The binder covers a patch of strands and nearby loops, plus the edge of a helix, on yeast U6 snRNA-associated Sm-like protein LSm5. This surface mixes hydrophobic side chains with charged ones.

Target sequence: MSLLPDVLPLEVIDKTIGQAVWIILQSQPNREFTGTLIGFDDFVNVIIEDAVEWGIDPNDDFKEIIIMEHHGRMLLSGNNIAMLVPGGKR

The binder is an antibody Fv with a heavy chain (HC) and a light chain (LC).

Starting design: VH: EVQLVESGGGLVQPDGSLRLSCAVSGYKEGPNDEYNWIRQTPGKGLEWVASVLAAGYTKYNPSVKGRITISRDGSKNTFYLQMNSLRAEDTAVYYCAKTLLEGFIPYGLVWGQGTLVTVSS VL: DIQLTQSPSSLSASVGDRVTITCRASKSIRLDDKYLLNWYQQKPGRAPKLLIYAASSLHSGVPSRFSGSGSGTDFTLTISSLQPEDFATYYCQQDLSTPLTFGQGTKVEIK

The predicted pose of the binder on its target:
């Protein structure tokens, strides 16, 4: 749990629309997403645009963080988000 | 019911400039709302040009980057397309459109009637 | 960029015919459990009008003879019994990734 995205006040996430965000999932510690926040609801389910998935290639012994996939829009459930960081820094 | 009315089209010389306007009414704006310009030519069909979100975030088709600016005036419920350095390939019917939402999920567009822009030498 | 290819580019049909138009995306257009594929109808001199969204959902006020189906990259618009007012050009459109893109259109003409 515990570093669940506490519900950001809606006022704060509203101001984040159009900004780059960096998102870390609860259930997959080496998977991260960057993209532009374009929509959300009261439960902090979010849509990001120009999403980039980051991870570690399981076949790579160097364990460097690399781009795993480019996505268009992605829907990420608030229940699965451990952190949402405005500013979009990897 | 959402209504969109374009204006500002017309004839313009190459390298000229033109500003299109779209007046939007019939709904209450929320933070997820998005406004669009789409253009249409007989040979190329429909092409997305630019979008602006209620919060001011803008997006552009790479084909028009640097020459075209979308903007909005929330106090007038109006958004604009400023077109500079116009070329023959910019000749088209320009539609303004609003993204329809189901909650926060986009589900298509509602369109204005279109305004013709002709770039001729 | 996600390219959309419609087939056929045009067709001739009679009132009462069943019409099927396909749209193929160059990449999956999935958002969660939905496919962001929309269908529009455009009559000459008019703006496009939304028919189907999310691949299969009928937009409010659209006649039930229109239906959409498909998943992944392959999508279909069906008109079950063509009416005189259905002679138009039909476009698919994806809303998953910028640039937002449209199919090249399918013109449905009177035979």
């Amino acid at each position: 749990m515990s570093l669940l995205p506490d519900v950001l006040p809606l006022e704060v996430i509203d101001k984040t629309i159009g900004q780059a965000v960096w998102i870390i999932l609860q259930s997959q510690p080496n998977r991260e997403f960057t993209g532009t926040l374009i929509g959300f609801d009261d439960f902090v389910n979010v849509i990001i645009e120009d999403a980039v998935e980051w991870g570690i290639d399981p076949n790579d012994d160097f364990k460097e963080i690399i781009i795993m996939e480019h996505h268009g829009r992605m829907l990420l459930s608030g229940n699965n988000i451990a952190m949402l960081v405005p500013g979009g820094k990897r | 019911e959402v209504q969109l009315v374009e204006s500002g089209g017309g004839l313009v010389q190459p390298d000229g400039s033109l500003r299109l306007s779209c007046a939007v009414s019939g709904y209450k704006e929320g933070p997820n709302d998005e406004y669009n310009w789409i253009r249409q030519t007989p040979g190329k069909g429909l092409e997305w040009v630019a979008s602006v979100l209620a919060a001011g975030y803008t997006k552009y088709n790479p084909s028009v980057k640097g020459r075209i600016t979308i903007s909005r005036d929330g106090s007038k419920n109006t958004f604009y397309l400023q077109m500079n350095s116009l070329r023959a390939e910019d000749t088209a019917v320009y539609y303004c459109a609003k993204t329809l939402l189901e909650g926060f999920i986009p589900y298509g567009l509602v369109w204005g009637q279109g305004t013709l822009v002709t770039v001729s030498s | 960029d996600i390219q959309l290819t419609q087939s056929p580019s045009s067709l001739s049909a009679s009132v009462g015919d069943r019409v099927t138009i396909t749209c193929r995306a160059s990449k999956s257009i999935r958002l969660d459990d939905k496919y962001l594929l929309n269908w529009y109808q455009q009559k000459p001199g008019r703006a496009p009008k939304l028919l189907i969204y999310a691949a299969s959902s009928l937009h409010s006020g659209v006649p039930s003879r229109f239906s959409g189906s498909g998943s992944g990259t392959d999508f279909t618009l069906t008109i079950s019994s063509l009416q005189p007012e259905d002679f138009a050009t039909y476009y698919c459109q994806q809303d998953l990734s910028t640039p937002l893109t449209f199919g090249q259109g399918t013109k449905v003409e009177i035979k």

Numbering is sequential along each chain, and residues without an HC or LC label belong to the target. Every structure and verdict here comes from computation, not from measured binding. Each variant is compared with the current lead, initially the starting design.

## Variant 1

HC Leu53 rests on target Ile38, while HC Phe104 spans Gly39, Phe40, Asp41, Asn45, Val46, Ile47 and Leu75. Does changing HC leucine 53 to isoleucine and HC phenylalanine 104 to isoleucine push affinity up or down?

Prediction: Neither, it seems; the lead stays.

HC Ile53 adds Ile17, and HC Ile104 gives up only Gly39. HC Pro31 also reaches Asp14, and HC Tyr57 reaches Ile38. These hydrophobic swaps apparently preserve the fit.

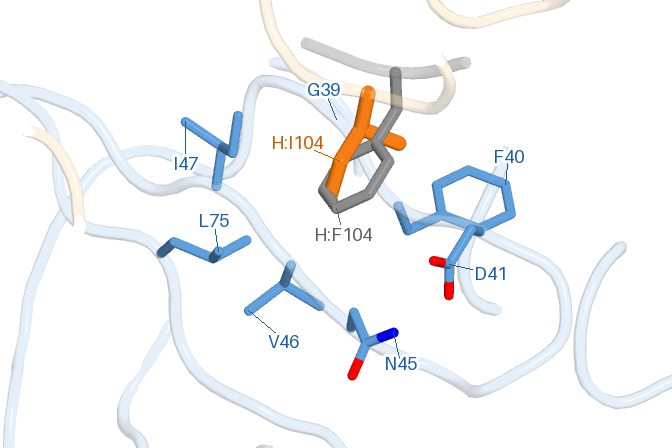
HC phenylalanine 104 to isoleucine near target Phe40, Ile47 and Leu75, with the old side chain gray, the new one orange and target residues blue. These views use one predicted model apiece and draw its polar contacts as dashes; the text goes by what most predictions agree on, which may be fewer bonds.

## Variant 2

LC Leu31 lies against target Arg73, Met74 and Leu75; LC Thr98 grazes Glu49 and Asp50. Should LC leucine 31 to tyrosine and LC threonine 98 to serine enter affinity maturation?

Prediction: No; they seem to undermine binding.

No reliable binding pose emerges. Tyrosine may be too bulky for leucine's place, though the serine could also contribute.

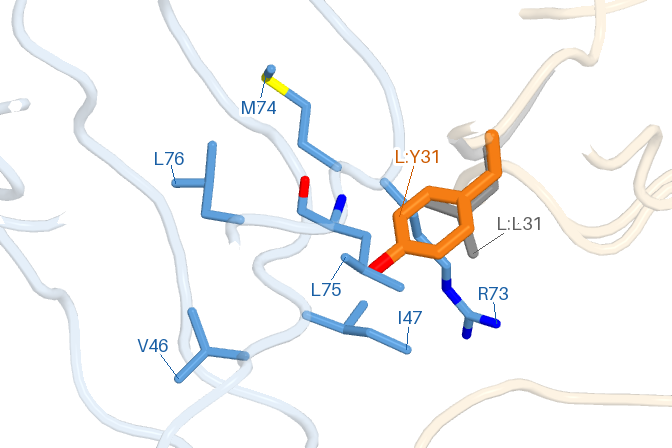
LC leucine 31 to tyrosine, laid onto the lead's pose near target Arg73, Met74 and Leu75.

## Variant 3

HC Ile105 touches target Ile47 and Leu75, HC Pro106 brushes Ile47 and Arg73, and LC Asp95 forms a salt bridge and backbone hydrogen bond with Arg73. Are HC isoleucine 105 to threonine, HC proline 106 to isoleucine and LC aspartate 95 to asparagine together enhancing, neutral or detrimental?

Prediction: Detrimental.

The complex cannot be placed with confidence. Reduced hydrophobic surface, a looser loop and a missing charge are all possible causes.

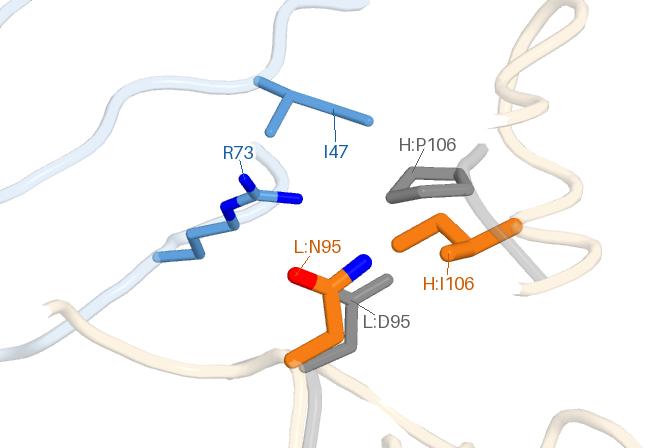
LC aspartate 95 to asparagine and HC proline 106 to isoleucine, with target Ile47 and Arg73.

## Variant 4

HC Leu53 covers target Ile38, and LC Leu31 covers Arg73 through Leu75. Which way do HC leucine 53 to glutamine and LC leucine 31 to tyrosine move affinity?

Prediction: Down.

The pose is uncertain. A polar amide may suit Ile38 poorly, but the tyrosine is also a suspect.

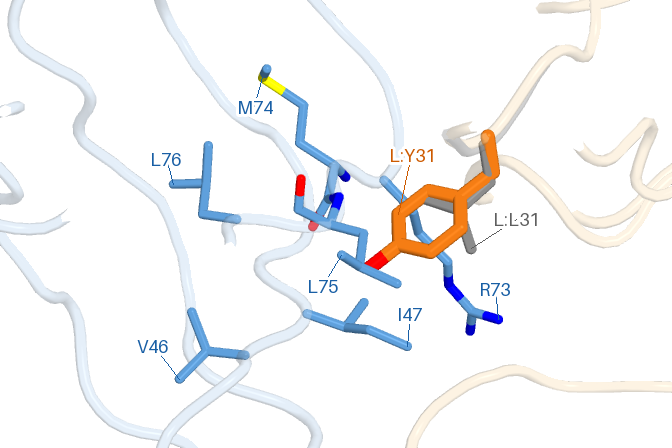
LC leucine 31 to tyrosine, overlaid on the lead's pose beside target Arg73 through Leu75.

## Variant 5

The same two leucines meet target Ile38 and Arg73 through Leu75. Do HC leucine 53 to methionine and LC leucine 31 to tyrosine belong in a maturation round?

Prediction: No; binding appears weaker.

Again there is no dependable pose. Methionine keeps HC 53 hydrophobic, so suspicion grows around the recurring tyrosine.

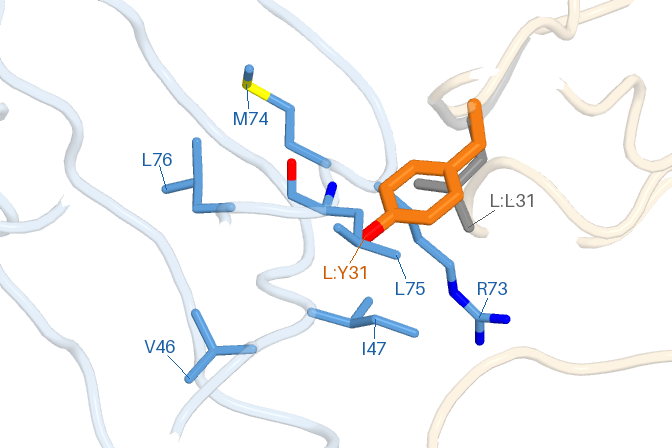
LC leucine 31 to tyrosine, set in the lead's pose with target Ile47, Arg73 and Leu75.

## Variant 6

HC Tyr57 lies over target Gly18 and Thr36, and LC Leu31 over Arg73 through Leu75. How would you classify HC tyrosine 57 to serine with LC leucine 31 to tryptophan?

Prediction: Detrimental.

No convincing arrangement results. Serine probably covers too little surface, while tryptophan may crowd its site.

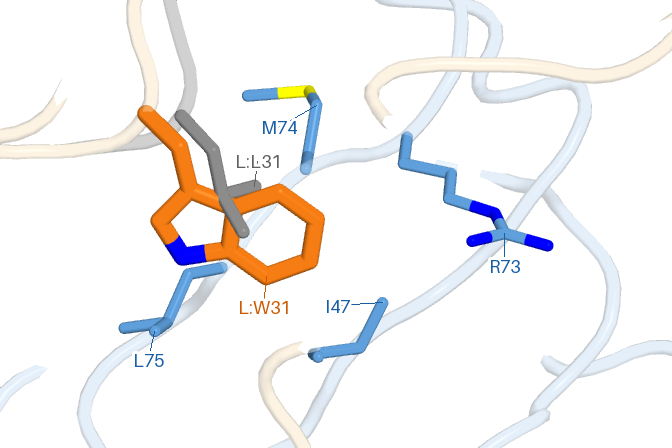
LC leucine 31 to tryptophan, laid onto the lead's pose near target Arg73, Met74 and Leu75.

## Variant 7

HC Pro31 contacts target Phe40, and HC Leu53 contacts Ile38. Would you expect HC proline 31 to valine and HC leucine 53 to threonine to raise or lower affinity?

Prediction: Lower it.

The binder's placement is doubtful. Threonine, smaller and more polar, may cover Ile38 poorly, but the two effects cannot be separated.

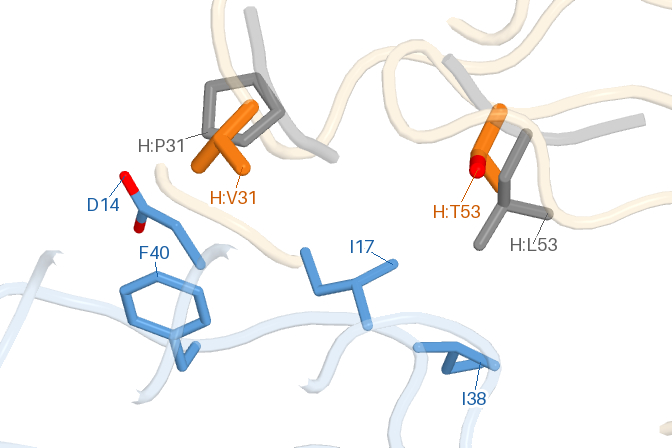
HC proline 31 to valine and HC leucine 53 to threonine, with target Asp14, Ile17, Ile38 and Phe40.

## Variant 8

HC Glu34 forms a salt bridge with target Arg73, and HC Tyr57 covers Gly18 and Thr36. Should HC glutamate 34 to aspartate and HC tyrosine 57 to threonine go forward?

Prediction: No; they seem to weaken binding.

No trustworthy pose is found. Both side chains shorten, so aspartate may miss Arg73 and threonine may leave a gap.

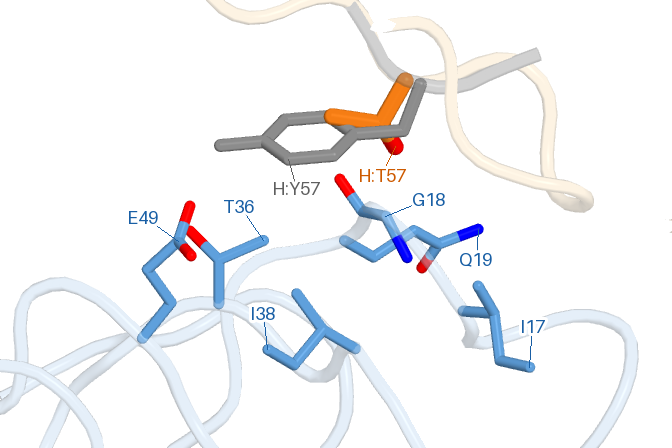
HC tyrosine 57 to threonine, overlaid on the lead's pose near target Gly18, Thr36 and Ile38.

## Variant 9

HC Phe104 fills the patch around target Phe40 and Ile47; LC Leu31 adjoins Arg73 through Leu75. Is HC phenylalanine 104 to tryptophan with LC leucine 31 to tyrosine enhancing, neutral or detrimental?

Prediction: Detrimental.

The pose is unresolved. Either larger side chain might crowd the interface, and with this tyrosine present, little can be concluded about tryptophan.

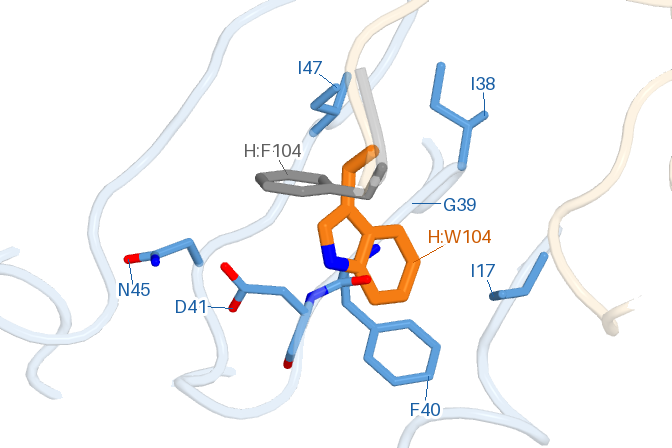
HC phenylalanine 104 to tryptophan, set in the lead's pose among target Phe40, Asn45 and Ile47.

## Variant 10

HC Pro31 touches target Phe40, while LC Leu96 leans on Arg73 and shares a backbone-to-backbone hydrogen bond with it. Do HC proline 31 to valine and LC leucine 96 to methionine push affinity up or down?

Prediction: Up; this becomes the current lead.

HC Val31 reaches Asp14 and Ile17 as well as Phe40, and LC Met96 keeps both interactions with Arg73. Broader packing by valine is a plausible reason, though methionine may contribute. In hindsight, threonine looks the likelier problem in variant 7.

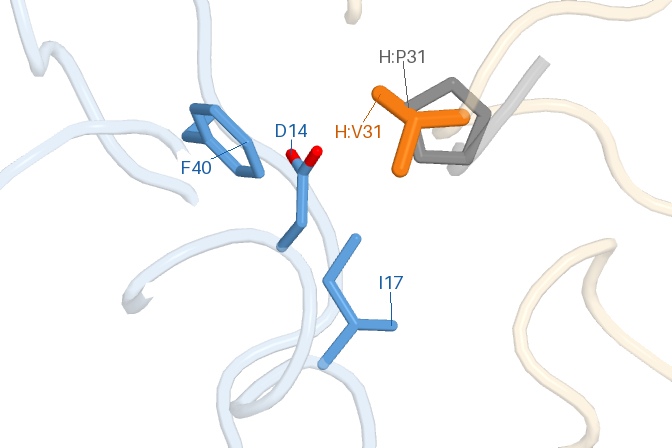
HC proline 31 to valine beside target Asp14, Ile17 and Phe40.

## Variant 11

HC Phe104 contacts target Gly39 through Asp41, Asn45 through Ile47, and Leu75; LC Ile29 has no lasting target contact. Should HC phenylalanine 104 to isoleucine and LC isoleucine 29 to valine enter maturation?

Prediction: Yes; they seem to boost binding, and both join the lead.

HC Ile104 keeps every partner except Gly39, which HC Asn32 picks up. LC Val29 stays off the target. The contacts do not clearly explain the gain, and the same HC 104 mutation was part of a neutral pair in variant 1.

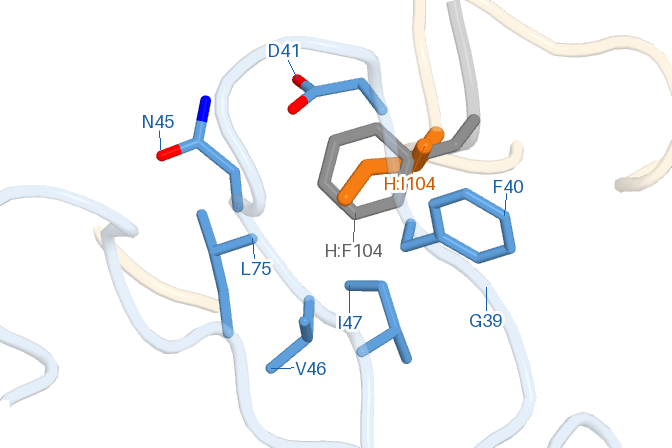
HC phenylalanine 104 to isoleucine among target Gly39, Phe40, Ile47 and Leu75.

## Variant 12

HC Ala55 touches target Ile17, and LC Met96 holds Arg73 through packing and a backbone hydrogen bond. How would you classify HC alanine 55 to serine with LC methionine 96 to histidine?

Prediction: Neutral; neither is carried forward.

HC Ser55 still meets Ile17. LC His96 keeps the hydrogen bond but shifts its packing to Gly72. LC Leu31 gains Ile47, while LC Asp95 loses its backbone hydrogen bond to Arg73, so gains and losses may cancel.

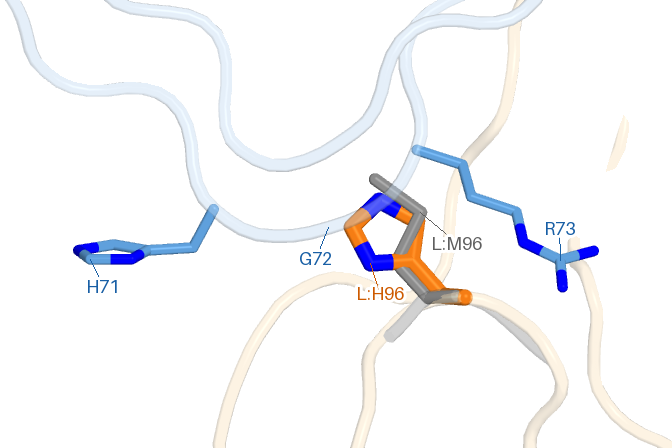
LC methionine 96 to histidine beside target His71, Gly72 and Arg73.

## Variant 13

HC Tyr107 has no consistent target contact, LC Asp95 makes a backbone hydrogen bond with target Arg73, and LC Met96 packs and bonds there too. Which way do HC tyrosine 107 to lysine, LC aspartate 95 to glutamate and LC methionine 96 to histidine move affinity?

Prediction: Up; all three enter the current lead.

LC His96 again rests on Gly72 and bonds to the Arg73 backbone, and LC Leu31 gains Ile47. LC Glu95 only skims Arg73, and HC Lys107 stays clear. These contacts resemble those of variant 12, leaving the improvement unexplained.

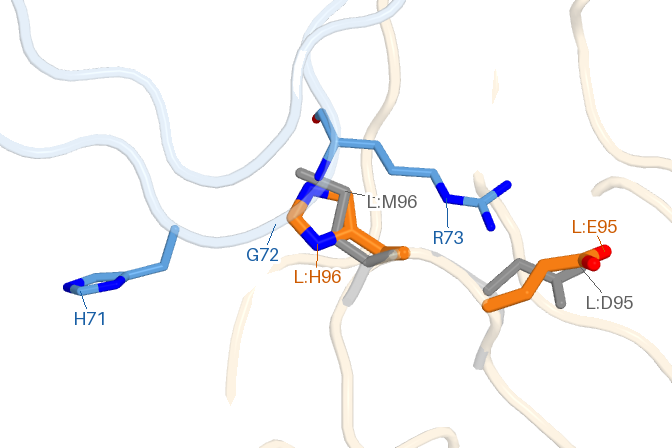
LC methionine 96 to histidine and LC aspartate 95 to glutamate, with target His71, Gly72 and Arg73.

## Variant 14

HC Tyr57 now covers target Gly18, Thr36 and Ile38. HC Lys59 forms a salt bridge with Glu49, close to the like charge of Arg73. Are HC tyrosine 57 to glutamine and HC lysine 59 to tyrosine worth adopting?

Prediction: No; they seem to undermine binding severely.

HC Gln57 retains only Gly18, HC Tyr59 merely brushes Thr36, Ile38 and Glu49, and LC Leu31 loses Ile47. Losing the ring's packing and the salt bridge probably outweighs any relief from repulsion.

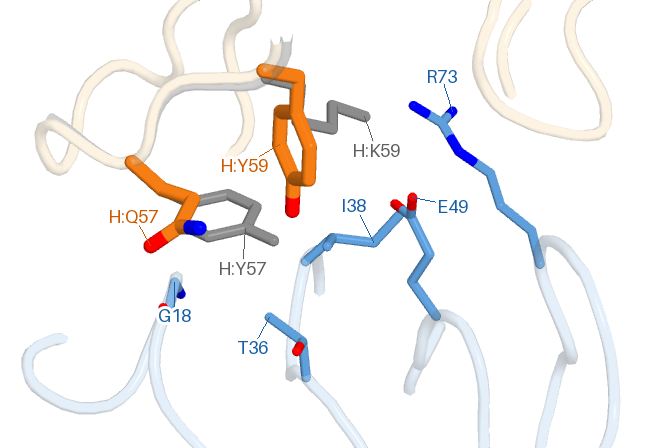
HC tyrosine 57 to glutamine and HC lysine 59 to tyrosine, with target Gly18, Thr36, Ile38, Glu49 and Arg73.

## Variant 15

HC Tyr57 spans target Gly18, Thr36 and Ile38, while HC Ile105 now only grazes Ile47 and Leu75. Is HC tyrosine 57 to histidine with HC isoleucine 105 to aspartate enhancing, neutral or detrimental?

Prediction: Strongly detrimental.

No credible pose remains. Histidine offers a smaller ring, and aspartate puts charge beside hydrophobic residues; either could be responsible.

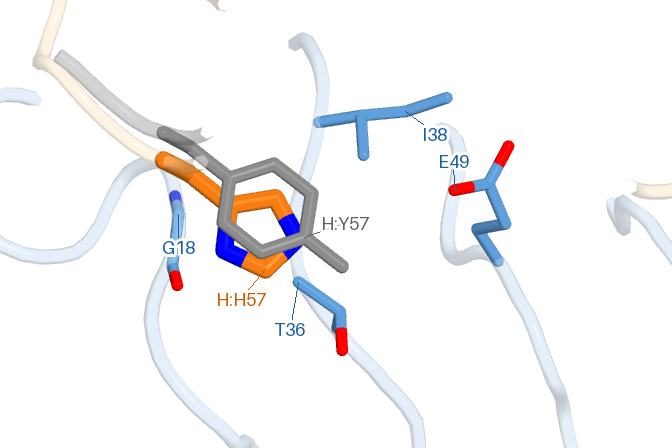
HC tyrosine 57 to histidine near target Gly18, Thr36 and Ile38.

## Variant 16

HC Val31 touches target Asp14, Ile17 and Phe40. HC Asn32 rests on Gly39 and hydrogen-bonds to the Phe40 backbone, and LC Leu31 contacts Ile47 and Arg73 through Leu75. Do HC valine 31 to tyrosine, HC asparagine 32 to leucine and LC leucine 31 to lysine raise or lower affinity?

Prediction: They lower it sharply.

The pose cannot be established. Tyrosine adds bulk, leucine cannot hydrogen-bond through its side chain, and the long, charged lysine may fit poorly beside Arg73.

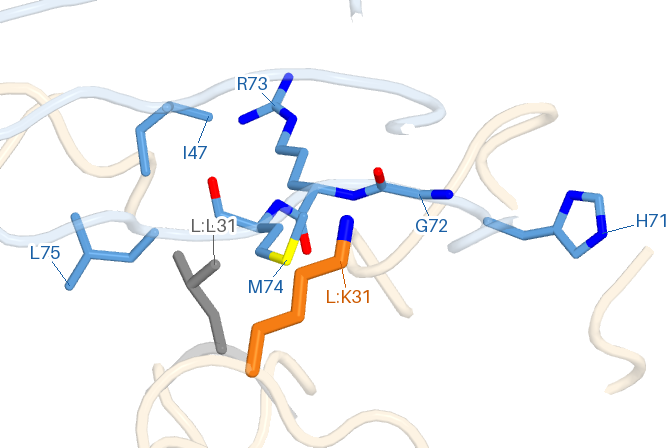
LC leucine 31 to lysine, laid onto the lead's pose near target Ile47, Arg73 and Leu75.

## Variant 17

HC Val31 meets target Asp14, Ile17 and Phe40, and LC Asp32 meets Leu75. Should HC valine 31 to leucine and LC aspartate 32 to leucine go into maturation?

Prediction: No; binding seems much weaker.

Both leucines keep the old partners, so the contacts do not account for the drop. Altered loop shape is one possibility.

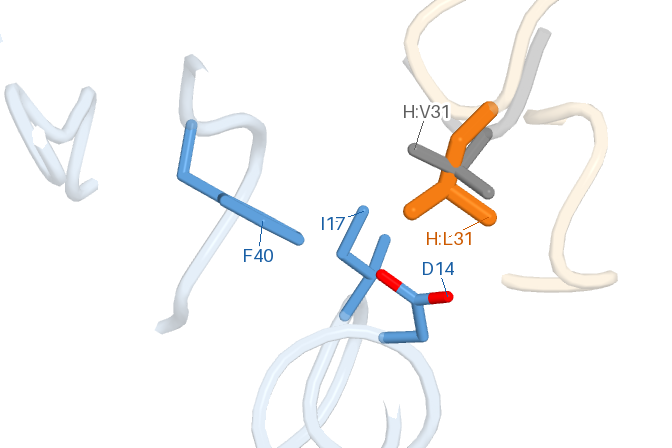
HC valine 31 to leucine beside target Asp14, Ile17 and Phe40.

## Variant 18

HC Ile105 lightly touches target Ile47 and Leu75, and LC Glu95 skims Arg73. How would you classify HC isoleucine 105 to tryptophan with LC glutamate 95 to tyrosine?

Prediction: Strongly detrimental.

No reliable pose appears. Light contact need not mean room for large rings, and the mutations also remove a negative charge near Arg73.

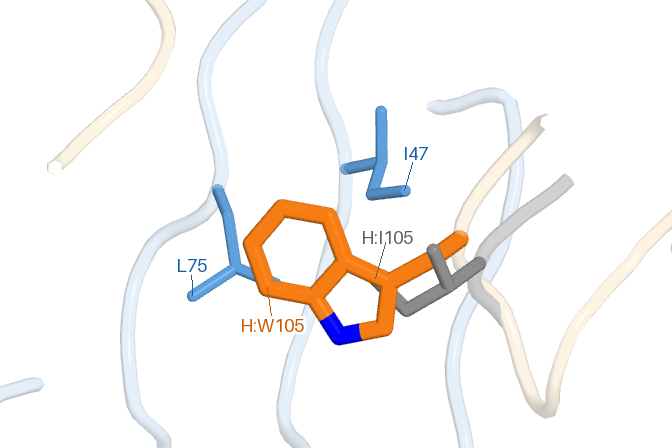
HC isoleucine 105 to tryptophan near target Ile47 and Leu75.

## What the target wants

The best design is variant 13, carrying HC Val31, HC Ile104, HC Lys107, LC Val29, LC Glu95 and LC His96. It is predicted to bind far better than the start, with moderate confidence in its modelled interface.

Final design: VH: EVQLVESGGGLVQPDGSLRLSCAVSGYKEGVNDEYNWIRQTPGKGLEWVASVLAAGYTKYNPSVKGRITISRDGSKNTFYLQMNSLRAEDTAVYYCAKTLLEGIIPKGLVWGQGTLVTVSS VL: DIQLTQSPSSLSASVGDRVTITCRASKSVRLDDKYLLNWYQQKPGRAPKLLIYAASSLHSGVPSRFSGSGSGTDFTLTISSLQPEDFATYYCQQEHSTPLTFGQGTKVEIK

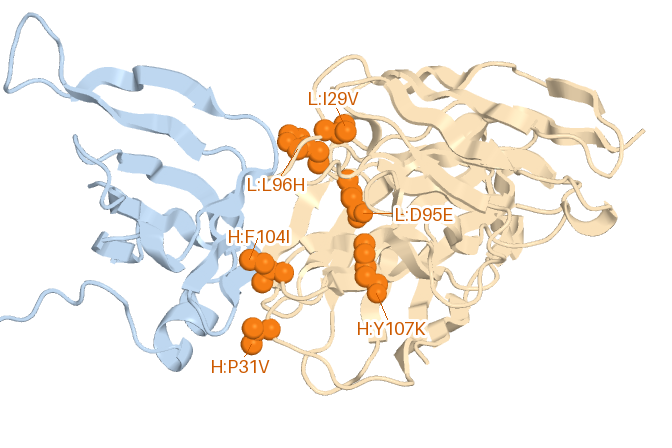
The final complex, with the target pale blue, the binder pale orange and side chains that differ from the start as orange spheres.

The predictions favor moderately sized hydrophobic side chains across this surface: HC Val31 against target Asp14, Ile17 and Phe40, HC Leu53 on Ile38, HC Ile104 between Phe40 and Ile47, and LC Leu31 on Ile47 and Arg73 through Leu75. They also favor the broad ring of HC Tyr57 over Gly18, Thr36 and Ile38.

Around this packing, the favored design keeps specific polar partners. HC Asn32 bonds to the Phe40 backbone, HC Glu34 pairs with Arg73, HC Lys59 pairs with Glu49, and LC His96 bonds backbone to backbone with Arg73.

Since mutations always come in groups, the warnings are inferences. The predictions argue against aromatics or lysine at LC 31, smaller or more polar residues at HC 57, polar ones at HC 53, polar or bulky ones at HC 105, and anything larger than valine at HC 31.